Side-chain changes in a minibinder designed against phosphoribosylanthranilate isomerase

The target is phosphoribosylanthranilate isomerase from Flavobacteriales.

Target sequence: MDKKNICGLSETELEELKEKHGFLIVGTISQGESQYNAIFKEPDFKTLEATGSIAKNNEIKGTKALYDNCIVKADHEIENRDFLKLKSVECVANHMNSFSTSVKNL

Starting minibinder: SGLRKFKDPNFDVYVAKDKEEKKYTELTVFAVAKDDGSMYTAKVKASKSIDTNSDEGLKKIADKAVEAAKKRKEAIDSGEAESTNRKLEVKVN

The predicted pose of the binder on its target:
């Protein structure tokens, strides 16, 4: 995949973010020809616990809280439209679900 | 759950103790604004002089984190800060 200015950031700026935050996720939302990008960090357990507690009372509020905690940088279209913010959080969930596990006896 | 809740007129506030270090205690404070649901997350380094095993000590920490969150929220709401910058580092003595 070609290196492009993801979220308007240069390659140097992207490297600085990776050094600051460690592992980063680029999530893409597509509709037709339009594409919007966001850069997330992985949620830690404390974040998942807090947002989960909030979500028990209000699922949308919990999802927004997860976005606010994990978001590092986003295309302005995502930041300006609540529906896109909520949809972009699926990229975090998809990332978490992309790992495989296996077990063997020793 | 390890989260402690605290009352504030403008935020729903949750405090978790992360770990004890030699010179400070590390905590996380989540502050969710009641008006728009935005969440501010403060990573706190608290002086050992603060009793983080008491409600009074945790409330002091929570209040300082909320003060920082309120200032950041004002900056974001006014356009002076980017709305993706809701994570804070706070020291409490």
């Amino acid at each position: 995949m070609d290196k492009k200015n993801i979220c308007g950031l240069s390659e140097t700026e992207l490297e600085e973010l990776k050094e600051k935050h460690g592992f980063l996720i680029v999530g893409t939302i597509s509709q037709g020809e339009s594409q919007y990008n966001a850069i997330f960090k992985e949620p830690d357990f404390k974040t998942l616990e807090a947002t989960g507690s909030i979500a028990k009372n209000n699922e949308i509020k919990g999802t927004k809280a997860l976005y606010d905690n994990c978001i590092v940088k986003a295309d302005h279209e995502i930041e300006n439209r609540d529906f896109l913010k909520l949809k972009s959080v699926e990229c975090v969930a998809n990332h978490m679900n992309s790992f495989s596990t296996s077990v063997k006896n020793l | 759950s390890g989260l402690r809740k605290f009352k504030d007129p403008n935020f729903d506030v949750y405090v978790a103790k992360d770990k004890e270090e030699k010179k400070y205690t590390e905590l996380t404070v989540f502050a969710v604004a009641k008006d728009d649901g935005s969440m501010y997350t403060a990573k706190v380094k608290a002086s050992k002089s603060i009793d983080t095993n008491s409600d009074e000590g945790l409330k002091k920490i929570a209040d300082k984190a909320v003060e920082a969150a309120k200032k950041r929220k004002e900056a974001i709401d006014s356009g002076e800060a980017e709305s993706t910058n809701r994570k804070l580092e706070v020291k409490v003595n």

All structures and binding outcomes described here come from computation, and none has been measured.

The first mutant, A81V, is a better predicted binder than the starting design. Position 81 lies in a binder loop, where neither alanine nor valine keeps steady contact with the target, so the contacts do not explain the gain. The mutant becomes the template, the design on which the next mutations are made and against which they are judged.

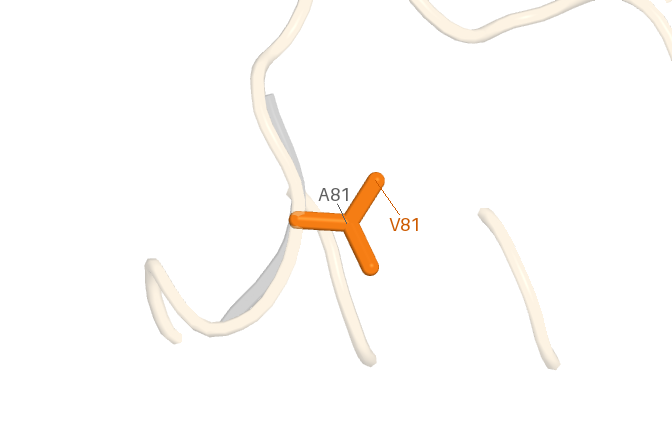
The A81V site, with no target residue near enough to draw; close-ups show the old side chain in gray, the new one in orange and target residues in blue. These views use one predicted model apiece and draw its polar contacts as dashes; the text goes by what most predictions agree on, which may be fewer bonds.

With T84P, the modelled interaction gets much weaker. Thr84, in the same loop, rests against the target's Ile71, Lys73 and Glu79, whereas the proline mutant cannot be placed reliably on the target. Proline restricts the backbone and removes both an amide hydrogen and the threonine hydroxyl, which may leave the loop unable to fit this patch. Thr84 stays.

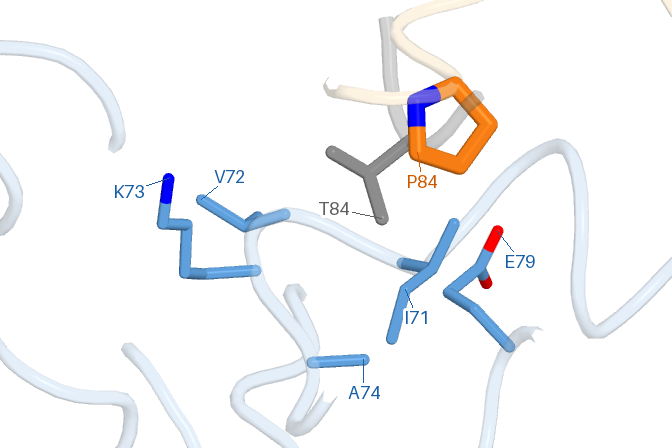
T84P laid onto the template's pose, with target residues Ile71, Val72, Lys73, Ala74 and Glu79.

R86W gives a far poorer predicted binder. The binder's loop residue Arg86 lies along the target's Asp68 and forms a salt bridge with it; with tryptophan, no dependable binding arrangement emerges. A rigid, neutral ring is probably a poor substitute for a flexible, positive side chain beside a carboxylate, and the arginine is retained.

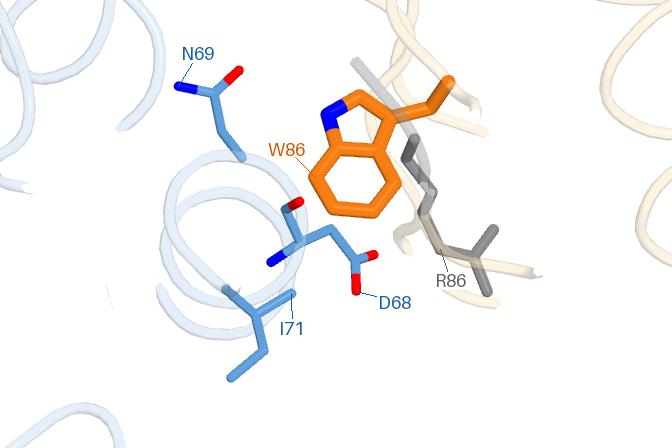
R86W beside the target's Asp68, Asn69 and Ile71.

The F30E mutation greatly weakens the modelled interaction. From the binder's third strand, Phe30 covers Lys46, Thr47 and Ala50 on a target helix. The glutamate mutant has no well-defined position on the target. Although a lysine is nearby, this site seems to need a broad nonpolar surface, and a carboxylate would be costly to bury there. The template keeps Phe30.

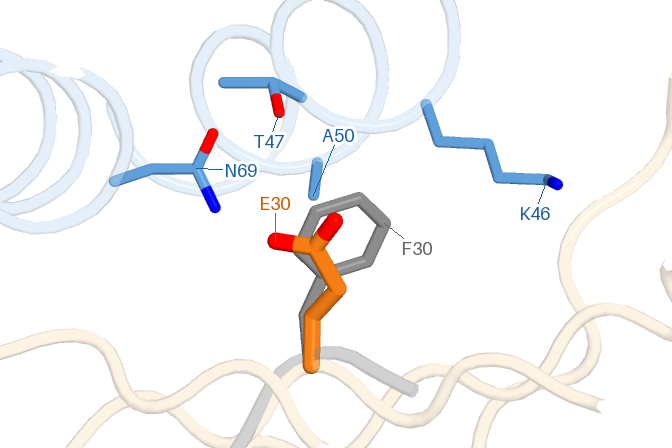
F30E with Lys46, Thr47, Ala50 and Asn69 of the target.

S38K is also a much poorer predicted binder. Ser38, on the binder's fourth strand, only grazes the target's Asp68. Lysine could in principle pair with that aspartate, yet the model finds no convincing complex. Crowding or repulsion from the target's nearby Lys64 is possible, but the slight original contact does not establish a cause. The serine remains.

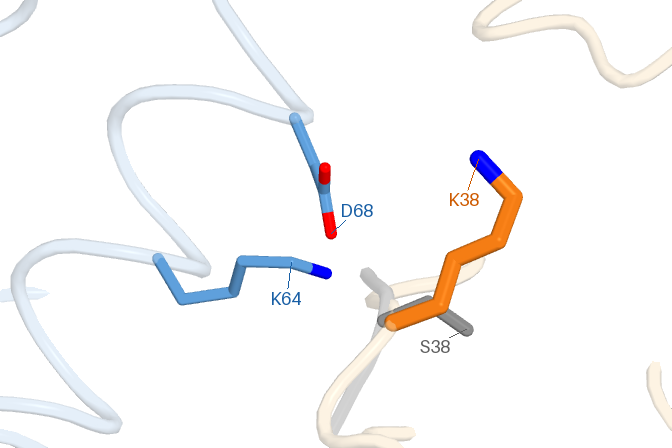
S38K near target residues Lys64 and Asp68.

For T84R, the modelled interaction gets far weaker. The close fit of the binder's Thr84 against the target's Ile71, Lys73 and Glu79 gives way to an uncertain placement of the whole binder. Arginine is much longer than threonine and would bring positive charge toward Lys73, which may outweigh any attraction to Glu79. The mutation is dropped.

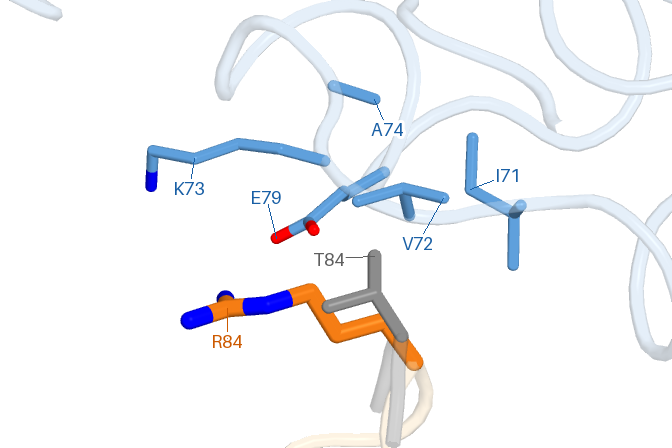
T84R among the target's Ile71, Val72, Lys73, Ala74 and Glu79.

Y14R makes the modelled interaction stronger. On the binder's second strand, Tyr14 leans on the target's Ile54. Arginine instead lies against Ala50 and hydrogen-bonds to Ser53 on the same helix. Its aliphatic stem and polar tip plausibly suit a surface where a methyl group and a hydroxyl sit close together. The template now carries A81V/Y14R.

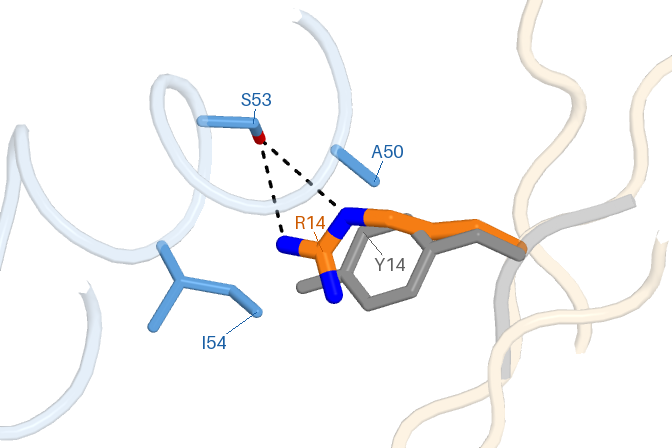
Y14R facing Ala50, Ser53 and Ile54 of the target.

The K87N mutant is a better predicted binder. Lys87, on the binder's fifth strand, presses against the target's Lys41 and hydrogen-bonds to the backbone of Asn69 and Ile71. Asparagine keeps only the bond to Asn69. The gain despite lost contacts may reflect the removal of a positive charge beside Lys41, with a neutral amide still able to engage the backbone. The template becomes A81V/Y14R/K87N.

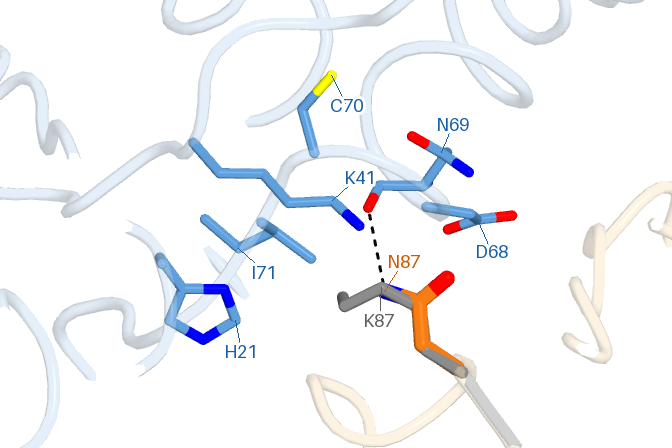
K87N with nearby target residues, including Lys41, Asn69 and Ile71.

E26Y leaves the modelled interaction essentially unchanged. Neither glutamate nor tyrosine at this position on the binder's third strand makes lasting contact with the target, which is consistent with the indifference to charge and size. The mutation is not carried forward.

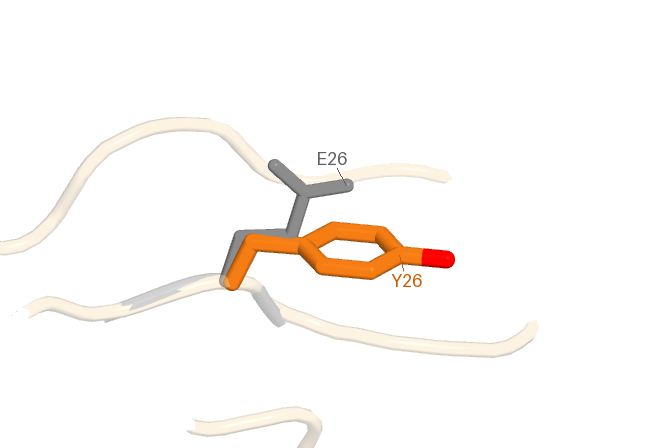
The E26Y site, with no target residue close enough to be shown.

D18F yields a far poorer predicted binder. Asp18, on the binder's second strand, both touches the target's Lys46 and forms a salt bridge with it; phenylalanine preserves the touch but cannot pair with the charge. Elsewhere, the binder's Val32 meets the target's Ile54, and the binder's Lys43 loses its salt bridge to the target's Asp44. A bulky nonpolar ring may sit badly beside the charged end of Lys46. Asp18 is kept.

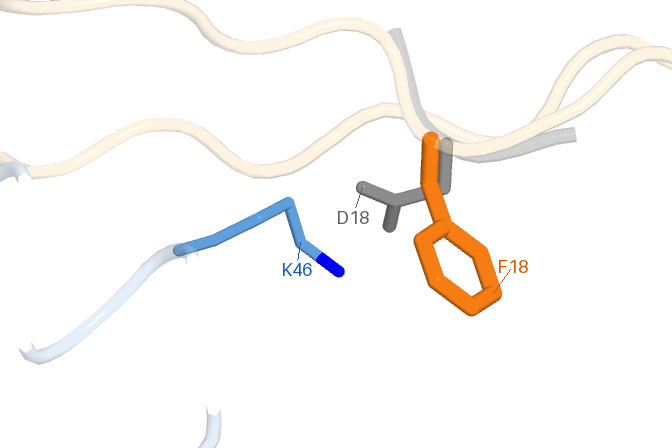
D18F next to the target's Lys46.

Made again on the present template, T84R still weakens the modelled interaction sharply. This time the contacts can be read: arginine touches the target's Lys73 and Glu79 but loses threonine's contact with Ile71, and its positive charge lies close to that of Lys73. The binder's Asn87 gains a hydrogen bond to the target's Lys41, without rescuing the mutant. Repulsion and a poorer fit are likely causes, and Thr84 again stays.

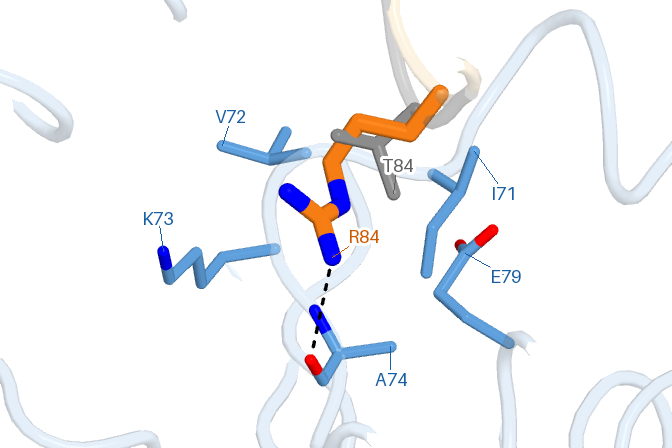
T84R on the later template, with target residues Ile71, Val72, Lys73, Ala74 and Glu79.

With M39E, the design is a much poorer predicted binder. Met39, on the binder's fourth strand, nestles against the target's Ala65, while its backbone hydrogen-bonds to Asp68. The glutamate mutant settles into no trustworthy arrangement. Glutamate could offer the same backbone bond, so the side chain is the likely problem: it exchanges nonpolar surface for negative charge near an aspartate. Methionine is retained.

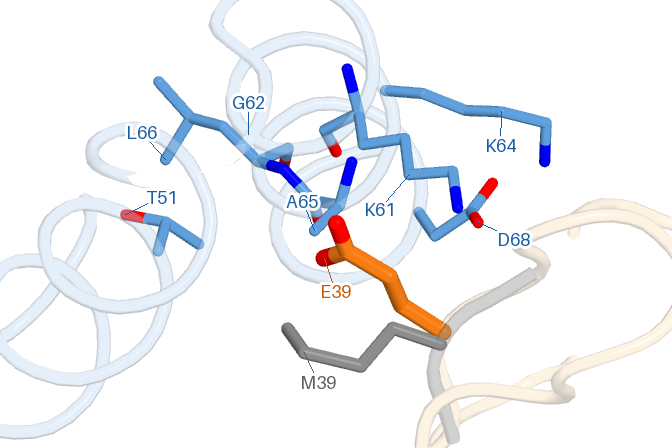
M39E superposed on the template's pose, with target residues including Lys64, Ala65 and Asp68.

The modelled interaction gets much weaker with N87D. The binder's Asn87 hydrogen-bonds to the backbone of the target's Asn69, and aspartate trades this for a salt bridge with the target's Lys41. The binder's Met39 also picks up the target's Thr51, while the Lys43 bridge to the target's Asp44 disappears. Unlike lysine and asparagine, aspartate has no side-chain hydrogen to donate to a backbone carbonyl, which may matter more here than the new ion pair. Asn87 remains.

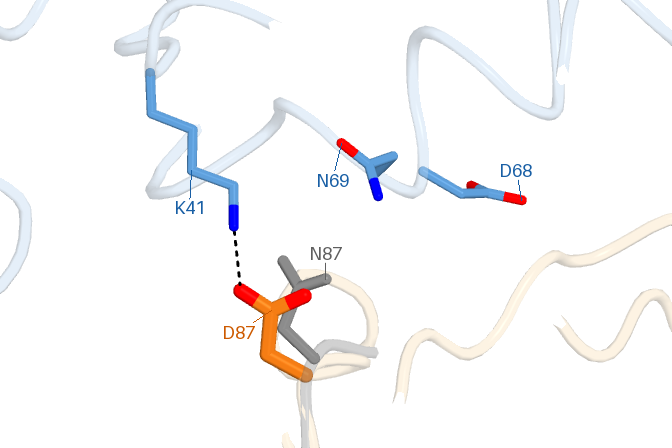
N87D beside the target's Lys41, Asp68 and Asn69.

L3R produces a far poorer predicted binder. Leu3, in the loop at the binder's amino terminus, sits against the target's Glu49 and Ala50. Arginine keeps contact with Glu49 and adds a salt bridge to it, but leaves Ala50. An exposed ion pair apparently cannot replace leucine's nonpolar fit against the helix, and the template keeps Leu3.

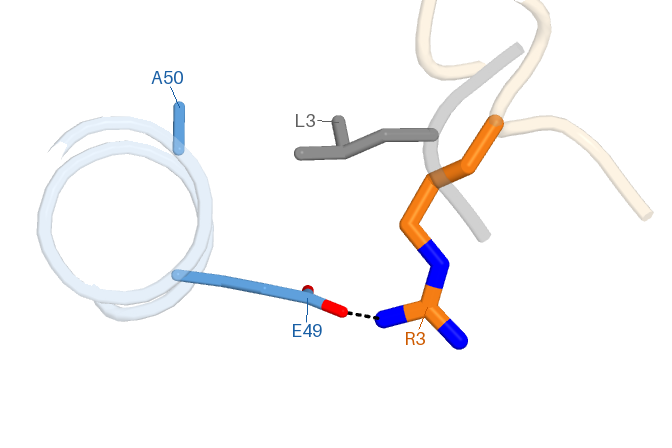
L3R with Glu49 and Ala50 of the target.

D18S is about as good a predicted binder as the template. Serine gives up the aspartate's salt bridge and scarcely reaches the target's Lys46. As in D18F, the binder's Val32 gains contact with the target's Ile54, and Lys43 loses its bridge to the target's Asp44. Since the two mutants share these changes and both lose the Lys46 bridge, the penalty for phenylalanine more likely comes from its bulk or nonpolar character. The template is unchanged.

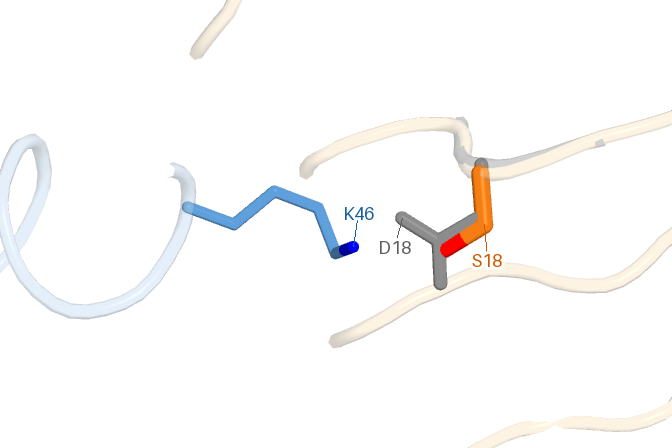
D18S near the target's Lys46.

K43N makes no appreciable difference to the modelled interaction. Lys43, on the binder's fourth strand, forms a salt bridge with the target's Asp44, whereas asparagine has no steady partner. The binder's Ala16 also loses touch with the target's Lys46. The bridge thus appears dispensable, and its loss is unlikely to explain the results for D18F or N87D. The mutation is not adopted.

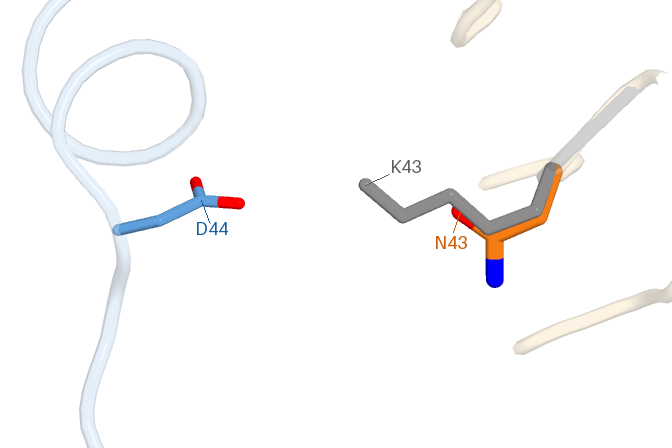
K43N opposite the target's Asp44.

The best design overall is A81V/Y14R/K87N, a far better predicted binder than the starting sequence, with a confidently modelled interface.

Final minibinder: SGLRKFKDPNFDVRVAKDKEEKKYTELTVFAVAKDDGSMYTAKVKASKSIDTNSDEGLKKIADKAVEAAKKRKEAIDSGEVESTNRNLEVKVN

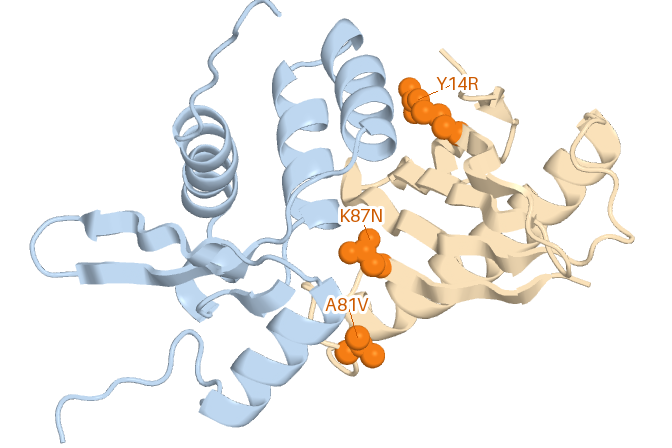
The final complex, with the target in pale blue, the binder in pale orange and the side chains that differ from the start as orange spheres.

On the target helix running from Lys46 to Ile54, the predictions favor nonpolar side chains around Ala50, supplied by the binder's Leu3 and Phe30, together with Arg14 reaching the target's Ser53. Near the target's Ala65 and Asp68, they favor a small residue at binder position 38, nonpolar methionine at 39 and positive arginine at 86. Against the target's Ile71, Lys73 and Glu79, compact threonine is preferred at binder position 84, and a neutral hydrogen-bond donor at 87 suits the backbone of the target's Asn69. Valine at binder position 81 is favored for reasons the contacts do not reveal.

The predictions disfavor charge in place of the binder's Leu3, Phe30 or Met39, lysine at 38, proline or arginine at 84, aspartate at 87, and large aromatic rings at 18 or 86. Position 18 accepts a small polar residue with or without charge, and positions 26 and 43 tolerate the substitutions tried. A salt bridge alone is a poor guide on this target: some can be lost with little predicted cost, and new ones do not compensate when nonpolar packing or a backbone hydrogen bond is given up.